# A nanobody against a nucleotidyltransferase domain, mutation by mutation

Our target was a nucleotidyltransferase domain-containing protein from Pseudomonadota: MHVYAFGSLCRGEMSKYSDIDLLALVNDKDDRFDSDIYSIYSYERLDELWKEGNPFAWHLFLESKLIYSDDRSDYLRGMGCPAIYRNYKDDFYKFSSLLYTSFEELVNGTKSYVFEMSNIFLAIRNLSICFSLAFLSDPVFSRGAALMIGNKSISIPMDVYSILEKARIMSTRGIGEHISQNEVQEVIKTSKIIHEWVISMESVNE

Our starting binder was a 113-residue nanobody: QVQLVESGGGLVQPGRSLRLSCAASGYISSSNVMAWYRQAPGKQRELVASIFPKGFTLYADSVKGRFTISRDNGKNTVYLQMNSLKPEDTAVYYCNVVGAGYWGQGTQVTVSS

Predicted complex (target, then binder):
């Protein structure tokens, strides 16, 4: 088996809410690895991601470090560069659909507003990651990706961005401050800005 | 595999109304956001109005209060009701399935005295 660190740890970017992003490569189910802590992949599945040029493969290729291997080999290094990312159109549709579905639930007064705001953040981040991988020379994979893609960076107020990020951390880690109804309304007020941003991201595919 | 056909454009005097229709052939998911855009000569295409699956709507500031987007999922059709038309509304109007890249050929709207 192989174990890698990736993402913020490899960039030297640590905060109170930073994850230690860990990859475990295993042949079979391995009870040593808690899926709440590790991204657990088979070698076969990882090979498929490399052949697809999947954004996760590119993230690992660019921003990972080997921690441990049974045979002292570096499997990711041995695979070389992932294939060219070609799925921007399909991934854009997938993440924009998630964003719009969750945003409409939020507008309609869902009781599950933390969950829906978490999905909005996930969608915004992944749209930005996919855009950067498809069209920029230096792809961006951080939680701040939507702020770091040049003239396509999202223009919502920073406090709204922080509210969405907080919802994501609460939903995935069970930590962070309570999200108030006032904060939900601040997010809803940005619906037009977010929608126009999504439209601007689609038009580059023309 | 989806084709979008816009209709209902024409020449009208300022202050009059038009209703545009966008009929889709083929499958459109009930979860798609549908939008109207317009493009005037020499200008960039701009978003006019959007309608979400459950009826949430967004409008450009220049048309808010005058234009109304609606959808009939049973007919696979999106509408744009355009009231109090102004010369600056003159453009080719397009409908689009947001995120999926399906565009129609457009319908001309001309507002002139």
């Amino acid at each position: 088996m192989h174990v890698y660190a990736f993402g913020s740890l490899c960039r030297g970017e640590m905060s109170k809410y930073s994850d230690i992003d860990l990859l475990a490569l295993v042949n079979d189910k391995d009870d040593r690895f808690d899926s709440d802590i590790y991204s657990i992949y088979s070698y076969e599945r990882l090979d498929e991601l490399w052949k697809e040029g999947n954004p996760f493969a590119w993230h690992l290729f660019l921003e990972s470090k080997l921690i441990y291997s049974d045979d002292r080999s570096d499997y990711l290094r041995g695979m070389g560069c992932p294939a060219i990312y070609r799925n921007y159109k399909d991934d854009f549709y997938k993440f924009s659909s998630l964003l719009y579905t969750s945003f409409e639930e939020l507008v309609n007064g869902t009781k599950s507003y933390v969950f829906e705001m978490s999905n909005i953040f996930l969608a915004i981040r992944n749209l930005s990651i996919c855009f950067s991988l498809a069209f920029l020379s230096d792809p961006v994979f951080s939680r701040g990706a939507a702020l770091m893609i040049g003239n396509k960076s999202i223009s919502i107020p920073m406090d709204v961005y922080s509210i969405l990020e907080k919802a994501r951390i609460m939903s995935t880690r069970g930590i962070g401050e309570h999200i108030s109804q006032n904060e939900v309304q601040e997010v809803i007020k940005t619906s037009k800005i977010i929608h126009e941003w999504v439209i601007s991201m689609e038009s580059v595919n023309e | 595999q989806v084709q979008l056909v816009e209709s209902g454009g024409g020449l009208v005097q300022p202050g009059r109304s038009l209703r545009l229709s966008c009929a889709a052939s083929g499958y459109i998911s009930s979860s798609n956001v549908m939008a109207w855009y317009r493009q005037a000569p020499g200008k960039q295409r701009e978003l006019v109005a959007s309608i979400f699956p459950k009826g949430f709507t967004l409008y450009a500031d220049s048309v808010k209060g005058r234009f109304t987007i609606s959808r009939d999922n049973g007919k696979n059709t999106v509408y744009l009701q355009m009231n109090s038309l102004k010369p600056e509304d003159t453009a080719v109007y397009y409908c689009n399935v947001v995120g999926a890249g399906y565009w129609g050929q457009g319908t001309q709207v001309t507002v002139s005295s």

The site was largely helical, running from Tyr93 to Val107 on one stretch of the target and from Ser191 to Glu206 on another. Numbering here is sequential along each chain and follows no antibody scheme. All structures and binding effects were computed, and would take experiments to confirm. Each step began from the best design so far, which we will call the template.

## Step 1: Ser29→Gly

We began in CDR1, where Ser29, which only grazed target Tyr93, became glycine. The modelled interface was plausibly as stable as before, and the template stayed. Gly29 made no lasting contact, while binder Asn32 settled against Tyr93, so the serine seemed dispensable.

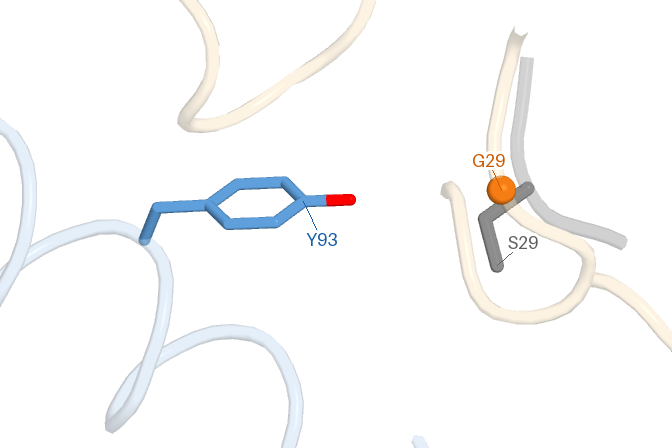
Ser29→Gly near target Tyr93, with the old side chain in gray, the new residue in orange and the target in blue. These views use one predicted model apiece and draw its polar contacts as dashes; the text follows the consensus of the predictions, so the two can differ.

## Step 2: Gly99→Arg

Next came Gly99→Arg in CDR3, where the glycine's backbone hydrogen-bonded to target Glu202. Predicted binding was greatly diminished, and the mutation was dropped. No reliable pose emerged. Despite the nearby glutamate, a long, charged side chain may have been hard to accommodate.

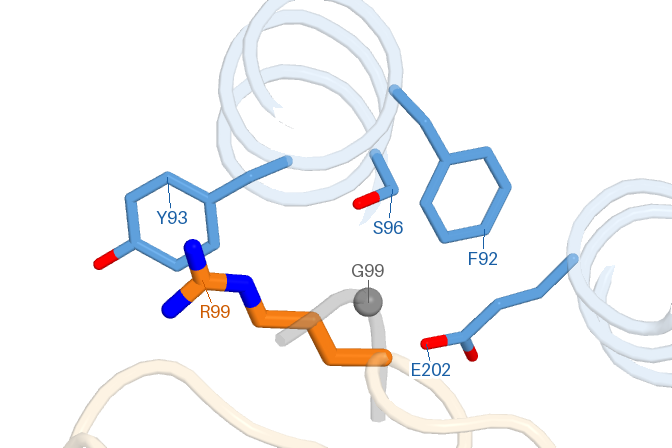
Gly99→Arg with target Phe92, Tyr93, Ser96 and Glu202.

## Step 3: Lys54→His

In CDR2, Lys54 lay against target Glu104, hydrogen-bonded to it through the backbone, and formed a salt bridge with target Glu105. The histidine variant was predicted to bind far worse, so lysine stayed. Its placement was uncertain, but histidine, shorter and mostly uncharged, probably could not sustain the salt bridge.

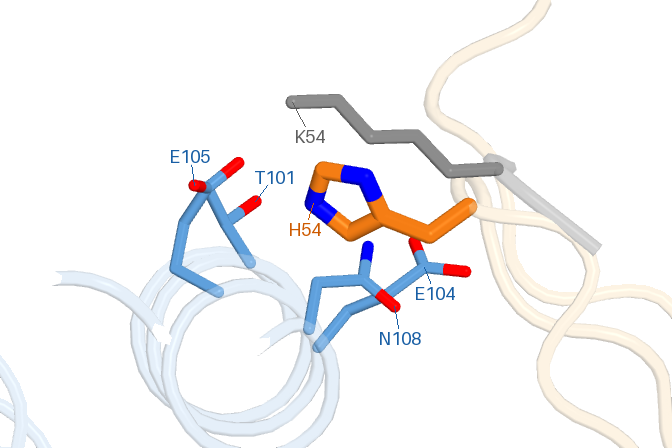
Lys54→His, overlaid on the template's pose, with target Glu104 and Glu105.

## Step 4: Lys54→Arg/Gly99→Tyr

These mutations replaced both Lys54, the partner of target Glu104 and Glu105, and Gly99, the partner of target Glu202. Seemingly, the variant's computed affinity was far lower than the template's, and neither was kept.

Arg54 preserved the lysine's contacts. Tyr99 spread across target Phe92, Tyr93, Ser96, Ser97 and Tyr100, and binder Leu47 reached target Ile199. However, binder Asn32 lost its hydrogen bond to Tyr93, and binder Val98 left Tyr100 and Ile199. The bulky ring may have displaced its neighbours, although neither mutation was tested alone.

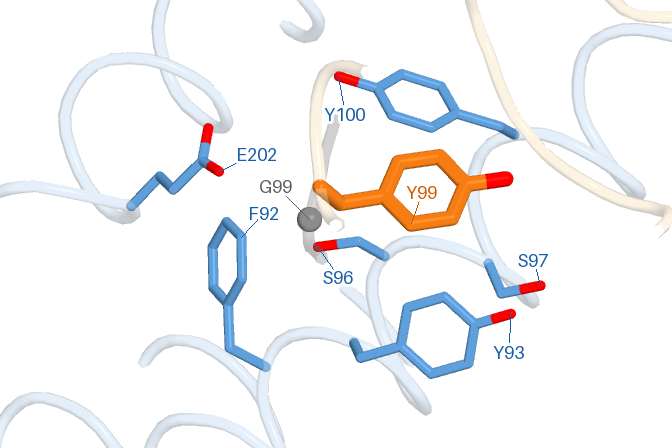
Gly99→Tyr with target Phe92, Tyr93, Ser96, Ser97, Tyr100 and Glu202.

## Step 5: Phe52→Arg

Phe52 in CDR2 rested against target Tyr100 and Glu104. Applied to this binder, Phe52→Arg was predicted to be highly detrimental to binding, and was discarded. The complex could not be modelled with confidence. Presumably, a charge suited to Glu104 was no substitute for aromatic packing.

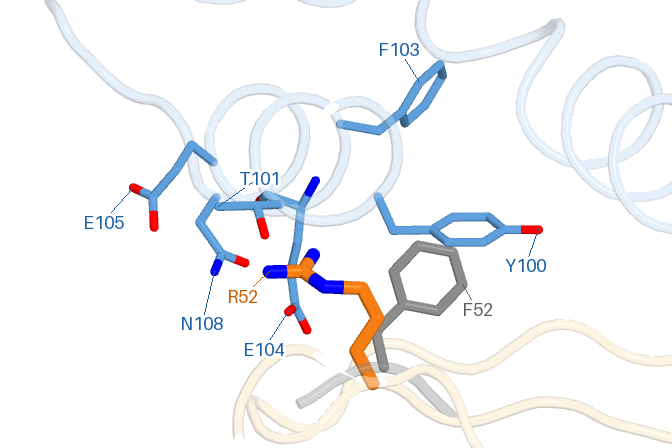
Phe52→Arg, overlaid on the template's pose, with target Tyr100 and Glu104.

## Step 6: Ser50→Arg

Ser50, also in CDR2, touched target His195 and hydrogen-bonded to it. After Ser50→Arg, the modelled interface was plausibly much less stable, so serine remained. There was no dependable pose to inspect, but arginine likely needed more room than this close contact allowed.

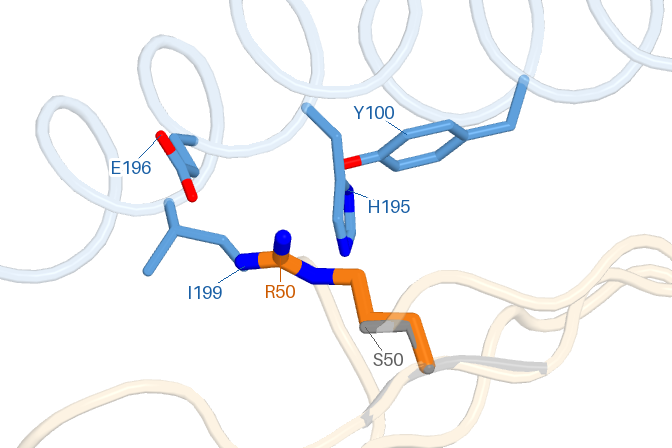
Ser50→Arg, overlaid on the template's pose, with target Tyr100, His195, Glu196 and Ile199.

## Step 7: Pro53→Arg/Lys54→Asn

Here two CDR2 mutations were examined together. Pro53 only brushed target Glu104, while Lys54 engaged both it and Glu105. Predicted binding was sharply diminished, and the pair was set aside. The variant found no clear position on the target. Losing proline's rigidity, lysine's salt bridge or both could have been responsible.

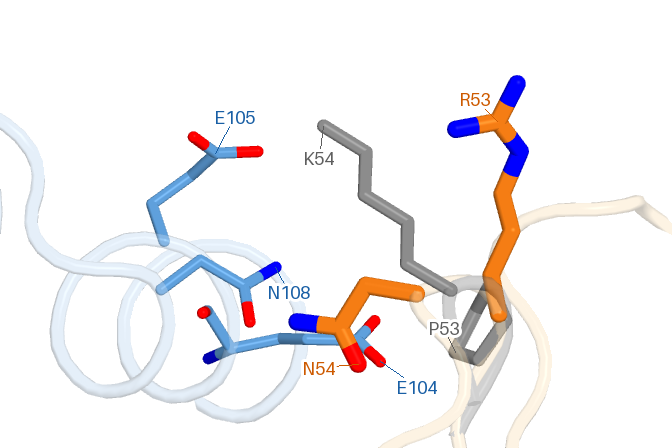
Pro53→Arg/Lys54→Asn, overlaid on the template's pose, with target Glu104, Glu105 and Asn108.

## Step 8: Phe56→Lys

Phe56 in CDR2 spanned target Glu104, Val107 and Ser191, with a backbone hydrogen bond to Glu104. The lysine variant was predicted to bind much worse and went no further. Its contacts remained unresolved, but a flexible, charged chain probably covered the patch around Val107 poorly.

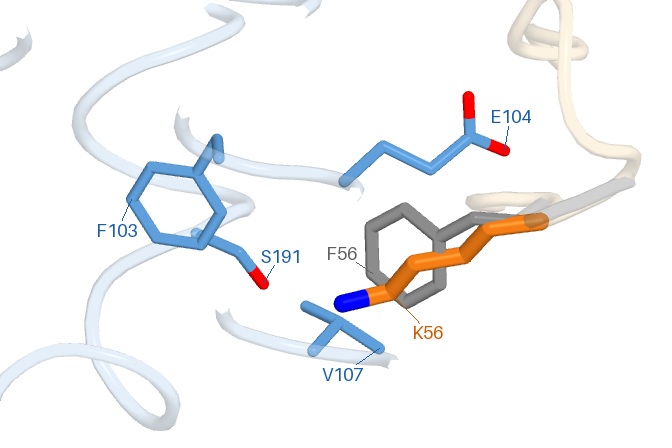
Phe56→Lys, overlaid on the template's pose, with target Glu104, Val107 and Ser191.

## Step 9: Tyr59→Val

Further along CDR2, Tyr59 made a backbone hydrogen bond to target Lys192. The valine variant's computed affinity seemed about the same as that of the template, which stayed in place. Val59 made the same bond, suggesting that the main chain did the work here.

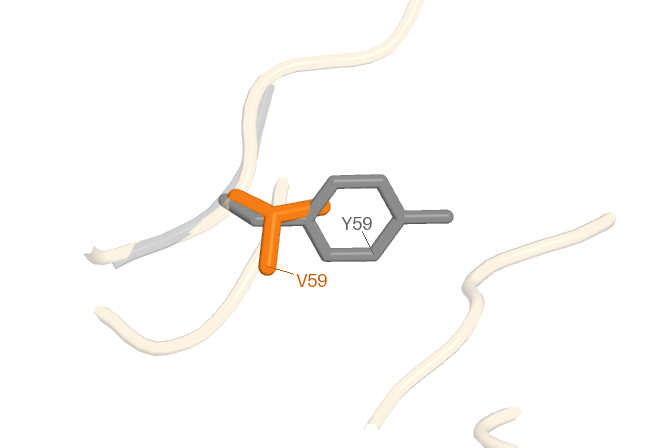
Tyr59→Val, with no target residue near enough to draw.

## Step 10: Phe56→Ser

We returned to Phe56, the CDR2 ring against target Glu104, Val107 and Ser191. Serine here was predicted to be very detrimental to binding, so phenylalanine stayed. Again no trustworthy pose appeared. With long and short polar replacements faring alike, the broad hydrophobic ring was probably what mattered.

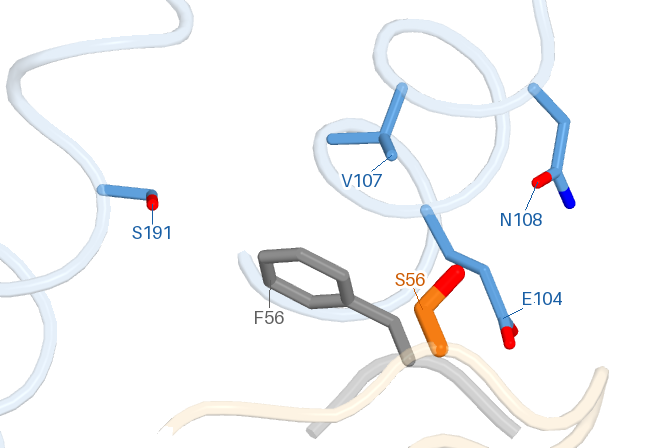
Phe56→Ser with target Glu104, Val107, Asn108 and Ser191.

## Step 11: Lys54→Phe

This step put phenylalanine in place of Lys54, beside target Glu104 and Glu105. The modelled interface was plausibly far less stable, and the template was retained. The nanobody adopted a different pose, with Phe54 against target Met1, Phe33, Ile67 and Tyr68. As with histidine and asparagine, removing the positive charge may have loosened its hold on the original site.

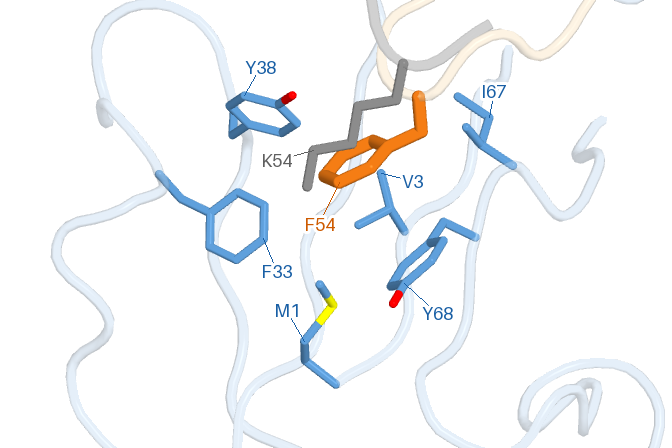
Lys54→Phe, with the template overlaid on the variant's pose, beside target Met1, Phe33, Ile67 and Tyr68.

## Step 12: Ala100→Arg

Here Ala100→Arg was examined in CDR3, where the alanine touched target Tyr93. Predicted binding was enhanced, and this variant became the template.

Arg100 still lay against Tyr93 and added a backbone hydrogen bond to target Glu202. Binder Leu47 also took over from binder Val98 against target Ile199. No new salt bridge appeared, so the gain may have come from a better-seated loop.

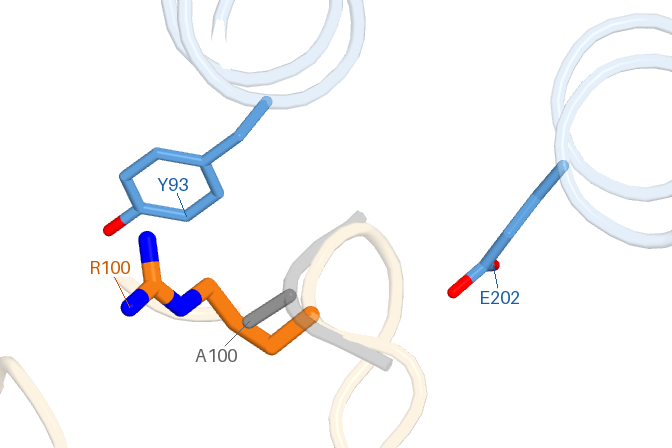
Ala100→Arg with target Tyr93 and Glu202.

## Step 13: Ser29→Gly/Thr57→Ala

In the Arg100 template, neither Ser29 in CDR1 nor Thr57 in CDR2 touched the target consistently. The Ser29→Gly/Thr57→Ala variant was predicted to bind better, and both mutations were carried forward.

Neither new residue held a contact either, leaving the gain unexplained. Ser29→Gly alone had been neutral, but on a different template, so we could not assign the credit to Thr57→Ala.

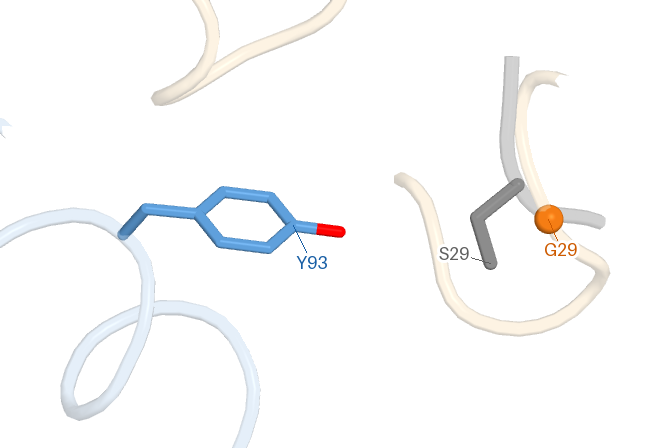
Ser29→Gly near target Tyr93.

## Step 14: Phe52→Ser

Back in CDR2, serine replaced Phe52, the ring against target Tyr100 and Glu104. Seemingly, the variant's computed affinity was far below the template's, and the mutation was dropped. As with arginine, no convincing pose emerged, strengthening the inference that this position needed the ring's packing.

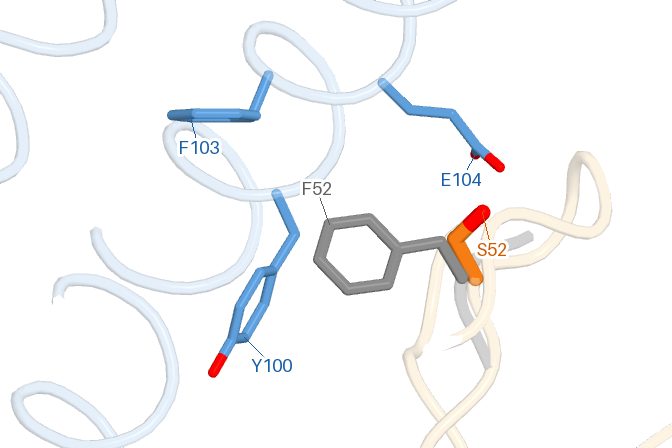
Phe52→Ser, overlaid on the template's pose, with target Tyr100, Phe103 and Glu104.

## Step 15: Gly99→Gln

Gly99 in CDR3 still made its backbone hydrogen bond to target Glu202. Applied to this template, Gly99→Gln was predicted to be beneficial for binding, and it was kept.

Gln99 traded that bond for packing against target Tyr93, Ser96 and Tyr100. Binder Val98 gained contact with target His195, while binder Tyr37 left target Ile199. Uncharged, and slimmer than tyrosine, glutamine may have filled the space without crowding it, although arginine and tyrosine had been tried on an earlier template.

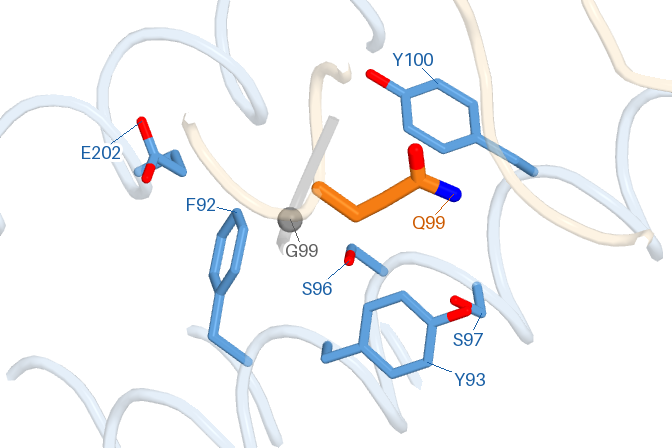
Gly99→Gln with target Tyr93, Ser96, Tyr100 and Glu202.

## Ser29→Gly/Thr57→Ala/Gly99→Gln/Ala100→Arg

The best design carried these four mutations and was predicted, with a confidently modelled interface, to bind far better than the starting nanobody: QVQLVESGGGLVQPGRSLRLSCAASGYIGSSNVMAWYRQAPGKQRELVASIFPKGFALYADSVKGRFTISRDNGKNTVYLQMNSLKPEDTAVYYCNVVQRGYWGQGTQVTVSS

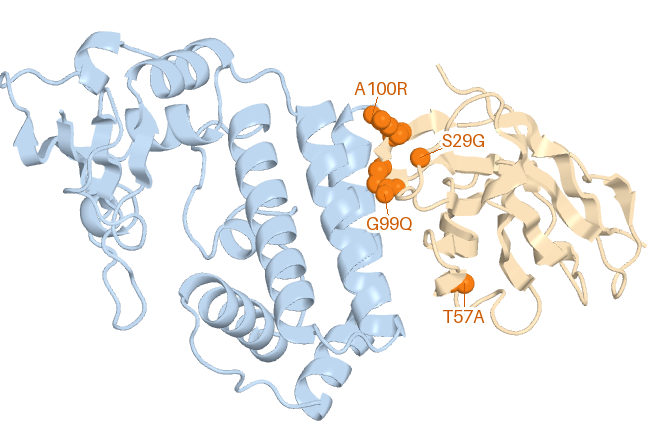
The whole final complex, with the target in pale blue, the binder in pale orange and the mutated side chains as orange spheres.

So what did this target want? The predictions favored keeping the core of CDR2: aromatic Phe52 against target Tyr100 and Glu104, aromatic Phe56 over target Val107, small, polar Ser50 at target His195, and positive Lys54 beside target Glu105. Around that core, binder Asn32 hydrogen-bonded to target Tyr93, while binder Asp61 and the backbone of position 59 held target Lys192.

In CDR3, they favored side chains that packed around target Tyr93, with neutral, flexible glutamine at binder position 99 and arginine at 100, even though neither retained a bond to target Glu202 in the final model. They also favored small residues at binder positions 29 and 57, taken together.

They argued against polar replacements for either phenylalanine, against removing the charge at binder position 54, and possibly against a bulky ring at 99. Nor were the target's glutamates a reason to add positive charge freely: arginine at binder position 50, 52 or 99, or lysine at 56, greatly weakened predicted binding.